# Reshaping a minibinder against a Knr4/Smi1-like protein

The binder covers a mixed patch on a Knr4/Smi1-like domain-containing protein from Nannocystis: one face of a helix near the end of the sequence, together with neighbouring loops and strands. The patch offers threonines, arginines, acidic side chains and some exposed hydrocarbon. All structures and binding effects here are model predictions, not experimental results.

Target sequence: MDYDLADAVAKLKDIFTRRDIPTRFGKAPPAVVDELRNTLRIPSRYRAFLQEADPVDVETVTPTERVRLIPSDRLAVEQRIGEDGWQKNWVVIARSTLRGDLYFLDISRLDAEGDCPVFSVTTGAHSYQPALHASSFEQFLRILATNMEAAA

Starting binder, 66 residues: DRERRRALRALIRATAREVLTAFRAFLESVRGHRSGSASKQEVKDRFAAFQSVARRLAREIRELAQ

Folding the sequences together gives this model.
Amino acid sequence: MDYDLADAVAKLKDIFTRRDIPTRFGKAPPAVVDELRNTLRIPSRYRAFLQEADPVDVETVTPTERVRLIPSDRLAVEQRIGEDGWQKNWVVIARSTLRGDLYFLDISRLDAEGDCPVFSVTTGAHSYQPALHASSFEQFLRILATNMEAAA
Amino acid sequence: DRERRRALRALIRATAREVLTAFRAFLESVRGHRSGSASKQEVKDRFAAFQSVARRLAREIRELAQ
């Protein structure tokens, strides 16, 4: 895991600890990550995140939002591939447990760091209308940590 | 449906308060950066967090209009 991604993860872990919110990070087995790479084409930075800090039980909390990160062993079953209007290059990585929004990586937009932007959509609508949420998965983690810190 | 609109209006008010909190935190980080007490990364993070909550508020308002 590169320094910038590791720093984002550390900041997220620090805010959970400071707020005494139970969390569990793990390490996805290499075989699991390889299968996800082959089936979902998840980008290298996100694969490193799963290998080093698999979000086994991780949910950020603010007064108006709860965002659950999807662990490696649930990632395949949480996908929406095949649904009407869902694009094949959208990989779900988190969901709002409060409002039903989904957060996805657009893997068609891979950057030089091996990262992808994160978009959000509201579930339940026939027509998905993605909105840019974060410029990268790294930035997504930083947004989650910062919002949770500000709400404290 | 009255219940839904009532809940959504309450959510909008709460989200608006979060937008203001995030904006104030961003401004404080800008002042801190000018004085050397906040990093450039902290300023970027607070701005991104503010934008994310502001976009969420806009979405909630659109939902109410439907």

The binder uses two helices. The first lays Leu11 and Glu18 against the target's Thr64. The second runs from Asp45, paired with target Arg142, to Glu60, paired with target Arg99. Each mutant is made from, and compared with, the best design so far, called the current lead. Changes always refer to binder residues.

## Leu11→Arg, Ala14→Arg, Gln41→Arg

What happens when the binder gains three arginines?

The mutant ranks lower and has no reliable docked structure. Leu11 had rested on target Thr64 and Arg99, Ala14 had grazed Thr64, and Gln41 had lain against target Arg142. Repulsion from those target arginines is plausible, though no single change can be blamed.

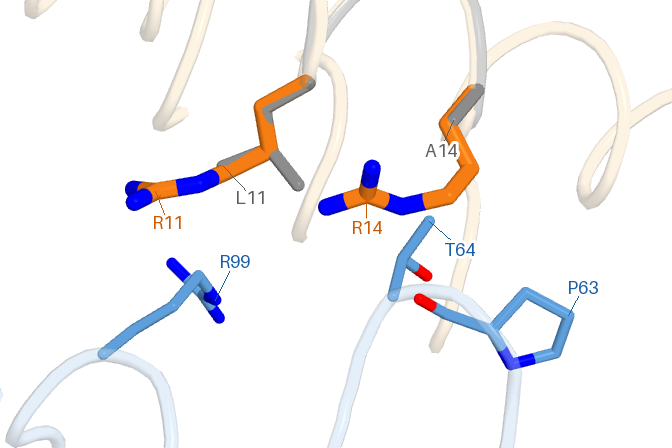
Leu11→Arg and Ala14→Arg overlaid on the earlier pose near target Pro63, Thr64 and Arg99, with old side chains gray, new ones orange and target residues blue. The close-ups each come from a single predicted structure, whose polar contacts are dashed; the text follows the consensus of the predictions, so the two can differ.

## Glu60→Leu

Can leucine stand in for this glutamate?

Computed binding goes down, and the placement becomes uncertain. Glu60 had formed a salt bridge with target Arg99, which uncharged leucine cannot do. The starting interface appears to rely on that pairing.

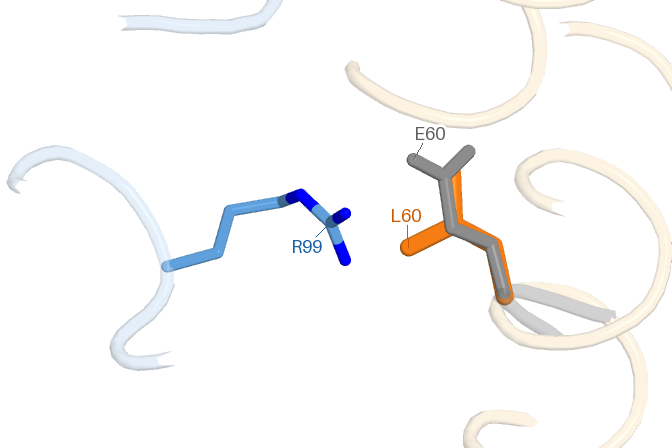
Glu60→Leu overlaid on the earlier pose beside target Arg99.

## Glu18→Tyr, Arg46→Lys, Ala49→Leu, Ser52→Tyr

How does a bulkier binding face fare?

It ranks lower, with no dependable pose. Glu18 had hydrogen-bonded to target Thr64, while Ala49 and Ser52 sat against target Thr146 and Ile143; Arg46 made only glancing contact. Enlarging several close-fitting residues at once may crowd the interface.

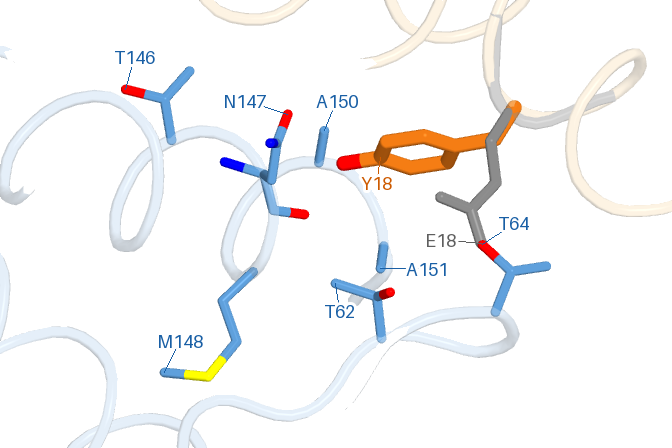
Glu18→Tyr overlaid on the earlier pose among target Thr62, Thr64, Asn147 and Ala150.

## Ala22→Asn

Does a polar side chain matter at a first-helix position with no steady target contact?

Computed binding goes up sharply, and this mutant becomes the current lead. Asn22 only brushes target Asn147 and Ala150, too little to explain the gain. Elsewhere, binder Thr21 meets target Ala150, Arg46 pairs with target Glu149, and Arg56 lies against target Glu65, suggesting that the whole binder seats better.

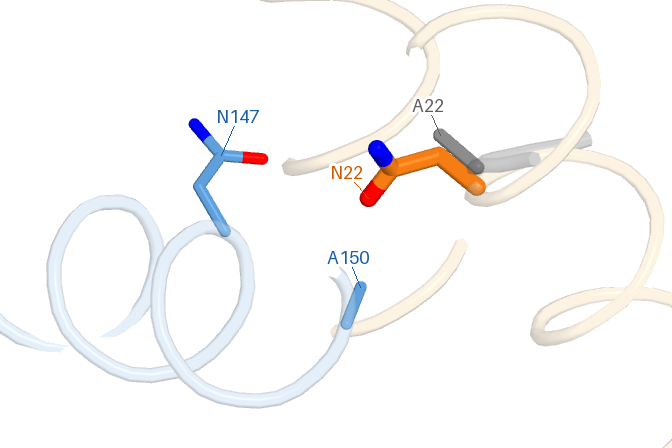
Ala22→Asn beside target Asn147 and Ala150.

## Arg56→Tyr, Glu60→Trp, Glu63→Asp

What do aromatic rings do near the end of the second helix?

The mutant ranks far lower and cannot be placed with confidence. Arg56 had hydrogen-bonded to target Thr64, and Glu60 had paired with target Arg99; binder Glu63 had no steady partner. Lost polar contacts and added bulk could both contribute.

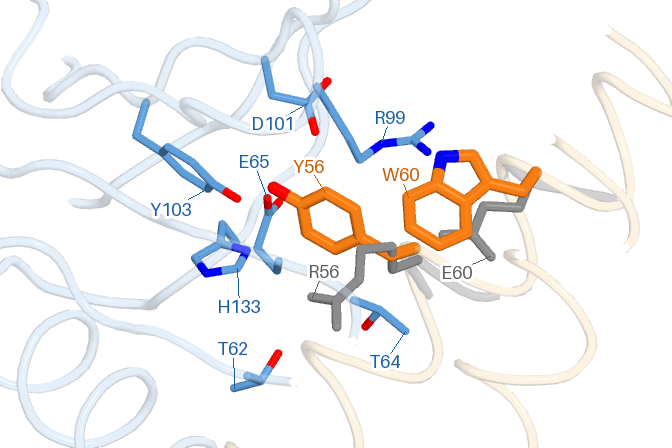
Arg56→Tyr and Glu60→Trp overlaid on the earlier pose near target Thr64, Glu65 and Arg99.

## Gln41→Arg, Arg46→His, Glu60→Thr, Ile61→Leu

What follows from redistributing charge along the second helix?

Computed binding goes down steeply. Arg41 finds target Glu138 but also sits close to the like-charged Arg142, whose salt bridge with binder Asp45 disappears. His46 loses the pairing with target Glu149, and Thr60 offers target Arg99 a hydrogen bond in place of a salt bridge. Position 61 stays off the interface. The new charge pair apparently cannot repay the losses.

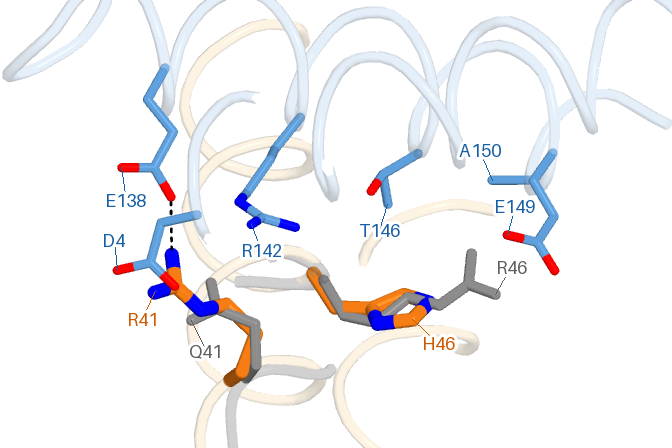
Gln41→Arg and Arg46→His near target Glu138, Arg142, Thr146 and Glu149.

## Gln41→Glu, Glu60→Gln, Leu64→Ala

Can a negative charge move from position 60 to 41, with Leu64 shortened as well?

This mutant ranks much lower. Glu41 drops the contact with target Arg142 despite their opposite charges, and Gln60 lets go of target Arg99. Binder position 64 has no steady contact either way. Complementary charge probably helps only when geometry brings the groups together.

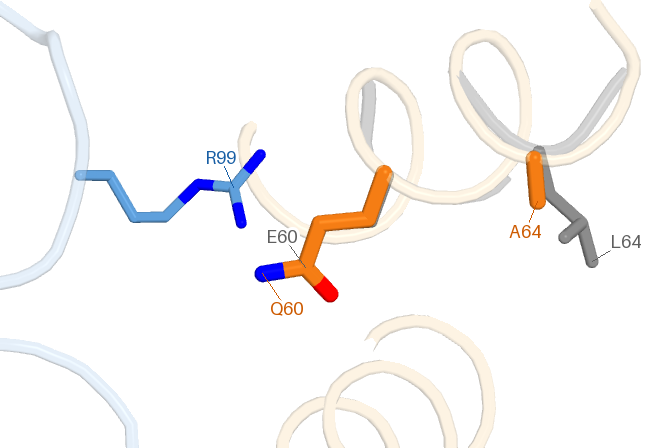
Glu60→Gln and Leu64→Ala, shown with target Arg99.

## Arg56→Asn

What if position 56 becomes short and neutral?

The result is a far lower rank. Arg56 had reached target Thr64 and Glu65, whereas asparagine holds neither. The binder shifts, breaking the Glu18 hydrogen bond to target Thr62 and the Asp45 bridge to target Arg142. In this design, the long side chain seems to steady the pose.

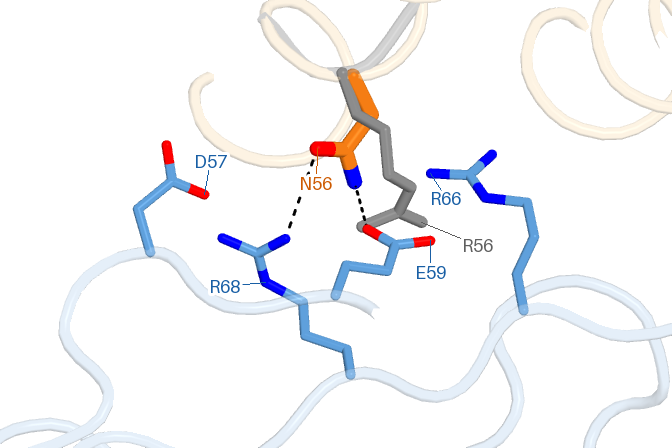
Arg56→Asn with the old binder overlaid on the new pose, near target Asp57, Glu59, Arg66 and Arg68.

## Glu18→Phe, Asn22→Ala, Ala48→Ser

How does a ring at 18 fare alongside alanine at 22 and serine at 48?

Computed binding goes down a long way, leaving no trustworthy pose. The changes remove Glu18's hydrogen bonds to target Thr62 and Thr64 and put a hydroxyl where Ala48 met target Ile143. They also undo the helpful Ala22→Asn, so the loss cannot be pinned on phenylalanine.

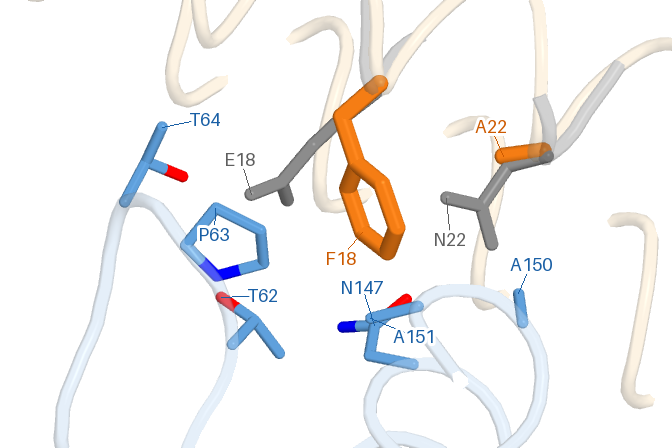
Glu18→Phe and Asn22→Ala overlaid on the earlier pose near target Thr62, Thr64, Asn147 and Ala150.

## Leu11→Asn, Ala49→Tyr, Arg55→Asn

What comes of a tyrosine facing the target helix, combined with two asparagines?

The mutant ranks lower. Tyr49 spreads across target Ile143 and Thr146 and hydrogen-bonds to Asn147. However, Asn11 gives up target Thr64, and Asn55 bonds to the target backbone at Leu132 instead of His133. The binder moves and its Asp45 loses the bridge to target Arg142, so the local gain may come at the expense of overall fit.

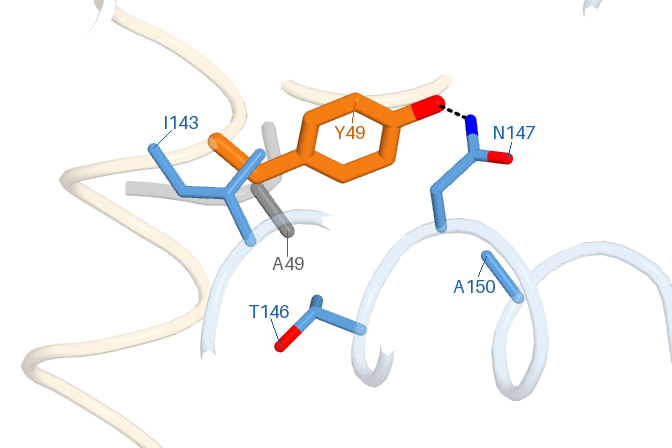
Ala49→Tyr against target Ile143, Thr146 and Asn147.

## Glu18→Phe, Val19→Ala, Arg34→Leu

What does phenylalanine at 18 do with these two companions?

Computed binding goes up, making this the current lead. In place of glutamate's hydrogen bonds, the ring lies against target Thr62, Pro63, Asn147, Ala150 and Ala151, spanning loop and helix. Binder Ser52 also gains a hydrogen bond to target Asn147, and Arg56 a salt bridge to target Glu65. Positions 19 and 34 make no steady target contact, so covering this partly nonpolar patch is the likeliest benefit, though it is not isolated. Unlike the earlier Phe18 mutant, this one retains Asn22 and Ala48.

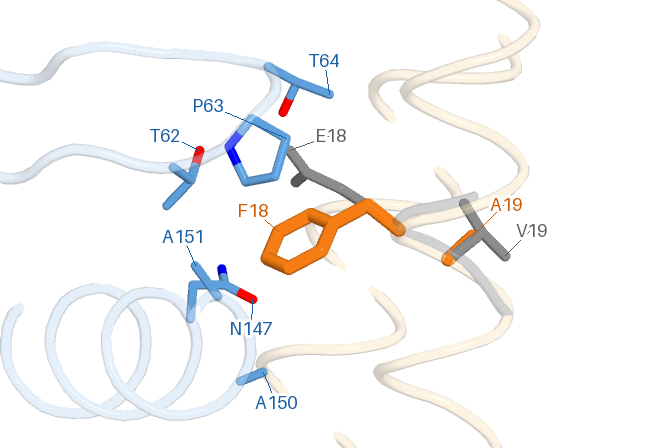
Glu18→Phe and Val19→Ala, shown with target Thr62, Pro63, Asn147, Ala150 and Ala151.

## Val53→Asn

Is an amide useful at this second-helix position?

Here it ranks lower. Valine had only grazed target Asn147, and Asn53 hydrogen-bonds to it, but binder Ser52 loses its own bond to that residue. Binder Thr15 and Arg56 also lose packing against target Thr64 and Glu65. The neighbours at 52 and 53 may compete for one partner.

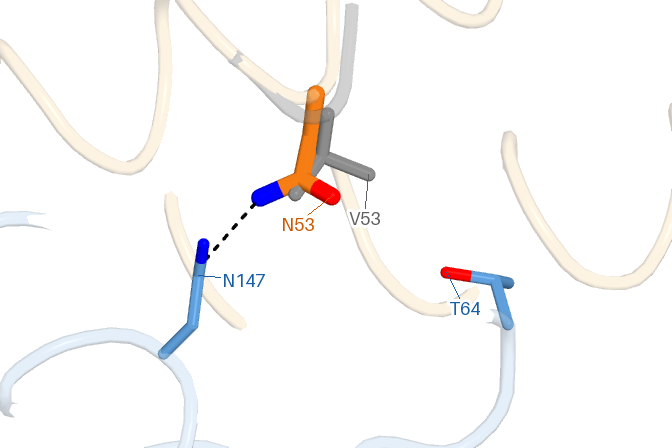
Val53→Asn near target Thr64 and Asn147.

## Ala48→Ser, Arg56→Val, Arg59→Lys, Glu63→Gln

How does the second helix respond to losing two arginines and an acid while gaining a hydroxyl?

Computed binding is essentially unchanged, and the current lead stays. Val56 gives up salt bridges to target Glu65 and Asp101, and Gln63 releases target Arg99. Lys59 preserves the links to target Asp101 and Thr122, while Ser48 adds a hydrogen bond to target Gln139. Less repulsion from Arg99 may offset the losses. Arg56 is evidently replaceable in this setting, perhaps because Phe18 now steadies the binder.

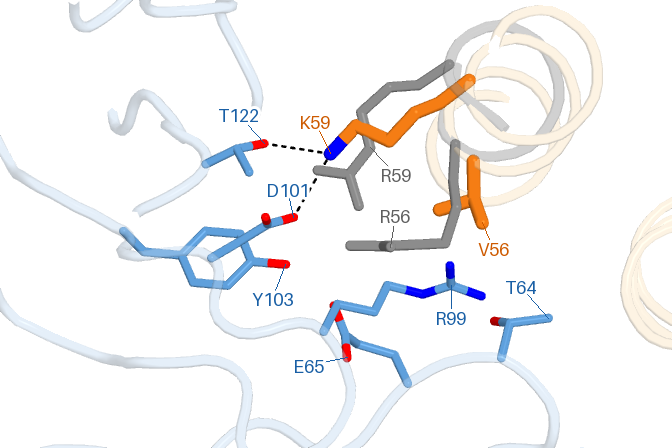
Arg56→Val and Arg59→Lys near target Glu65, Arg99, Asp101 and Thr122.

## Asp45→Val

Can a nonpolar side chain serve opposite target Arg142?

The mutant ranks far lower. Valine still touches Arg142 but cannot form the salt bridge, and binder Gln41 loses its contact with that arginine too. As a lone change, this is good evidence that the predicted interface needs the charge at 45.

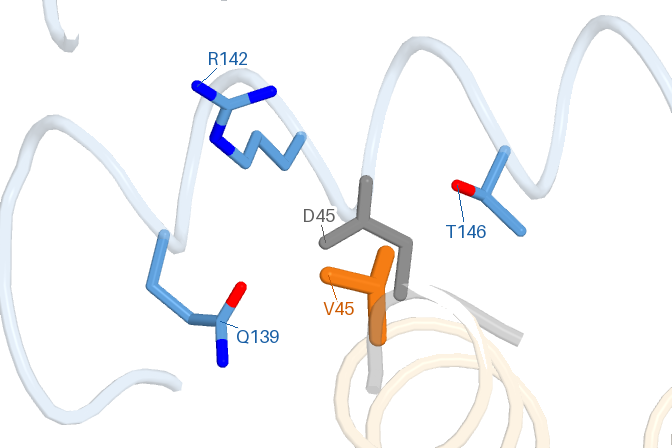
Asp45→Val near target Gln139, Arg142 and Thr146.

## Asn22→Leu, Ser52→Ala, Val53→Asn, Glu60→Leu

What happens when these four changes arrive together?

Computed binding goes up, and all four are carried into the current lead. Leu22 settles on target Ala150, Ala52 rests on target Ile143, and Asn53 hydrogen-bonds to target Asn147. Removing the serine hydroxyl may end the competition suspected earlier. Leu60 forfeits its salt bridge, yet binder Glu63 pairs with target Arg99 in this design, which may make the loss affordable. Two changes that hurt alone thus belong to a favorable combination, although the credit cannot be divided.

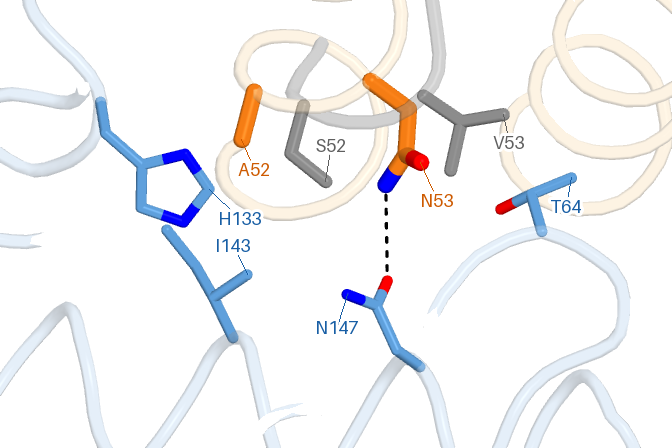
Ser52→Ala and Val53→Asn near target His133, Ile143 and Asn147.

## Arg59→Gln

How much does the charge at 59 matter?

The rank hardly moves, so the change is not kept. Arginine had paired with target Asp101 and hydrogen-bonded to Thr122, but it also sat near the positive Arg99. Glutamine lies against target Ala131 instead. Losing attraction and repulsion together may roughly cancel.

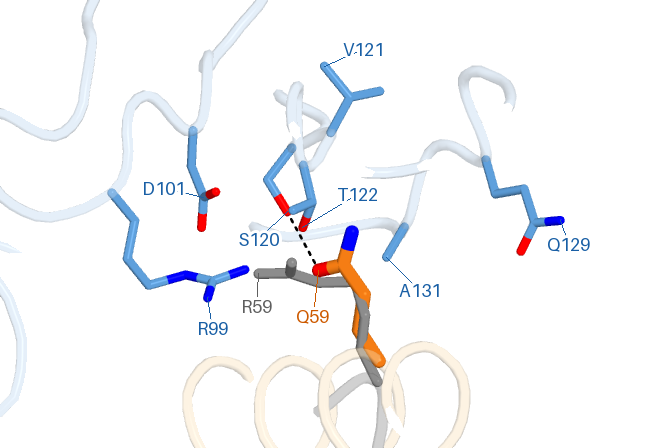
Arg59→Gln near target Arg99, Asp101, Thr122 and Ala131.

## Phe18→Glu, Gln41→Arg, Arg46→His

What if glutamate returns to 18 while positions 41 and 46 change too?

Computed binding goes down heavily, and no convincing pose emerges. The ring spanning target Pro63 and Ala150 is gone, and Arg41 brings positive charge toward target Arg142. Either could matter, while Arg46 had been only lightly engaged.

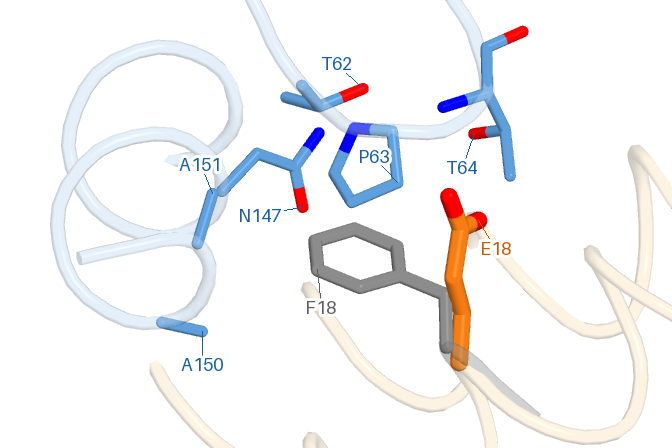
Phe18→Glu overlaid on the earlier pose among target Thr62, Pro63, Asn147, Ala150 and Ala151.

## Arg4→Glu, Ala19→Val, Thr21→Arg, Leu22→Gln

How does a more polar edge on the first helix perform?

It ranks about level with the current lead, which is retained. Arg21 hydrogen-bonds to the backbone of target Ala150, and Gln22 trades packing there for a bond to target Asn147. Positions 4 and 19 have no steady target contact. Binder Arg46 regains its pairing with target Glu149, but Phe18 slips off target Pro63, so gains and losses may balance.

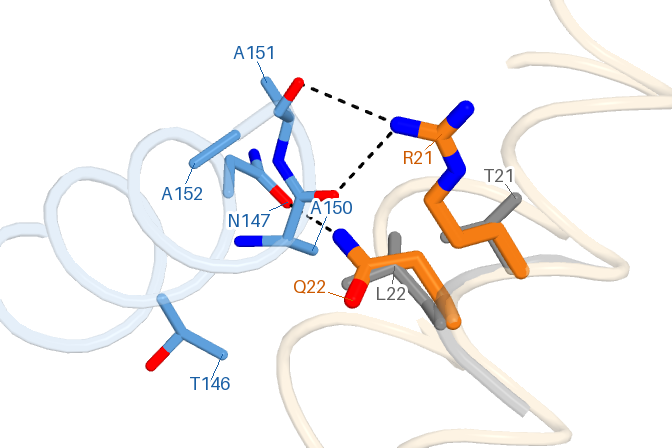
Leu22→Gln and Thr21→Arg near target Asn147, Ala150 and Ala151.

## The resulting design and the target's preferences

The best design carries Glu18→Phe, Val19→Ala, Ala22→Leu, Arg34→Leu, Ser52→Ala, Val53→Asn and Glu60→Leu. It ranks far higher than the start, with a confidently predicted interface.

Final sequence: DRERRRALRALIRATARFALTLFRAFLESVRGHLSGSASKQEVKDRFAAFQANARRLARLIRELAQ

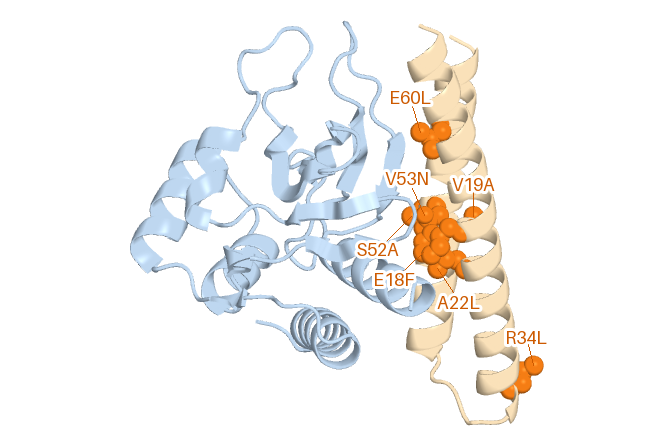
The final complex, with the target pale blue, the binder pale orange and side chains that differ from the start as orange spheres.

The predictions favor an acid at binder position 45 facing target Arg142, and phenylalanine at 18 spanning target Pro63 and Ala150. Position 22 does well with something larger than alanine, polar or nonpolar. Small residues at 48, 49 and 52 suit the target helix around Ile143 and Thr146, and Asn53 reaches target Asn147 to best effect in the design with Ala52.

Toward the target's loops, Leu11 and Arg56 hold Thr64, and an acid at 60 or 63 meets Arg99. The needs at 56 and 60 depend on the rest of the binder, while 59 tolerates lysine or glutamine.

The predictions argue against removing the charge at 45, or adding Asn53 alone beside Ser52. More tentatively, since these changes come only in groups, they disfavor arginine at 11 or 41 near the target's own arginines, and bulky residues along the close-fitting face of the second helix.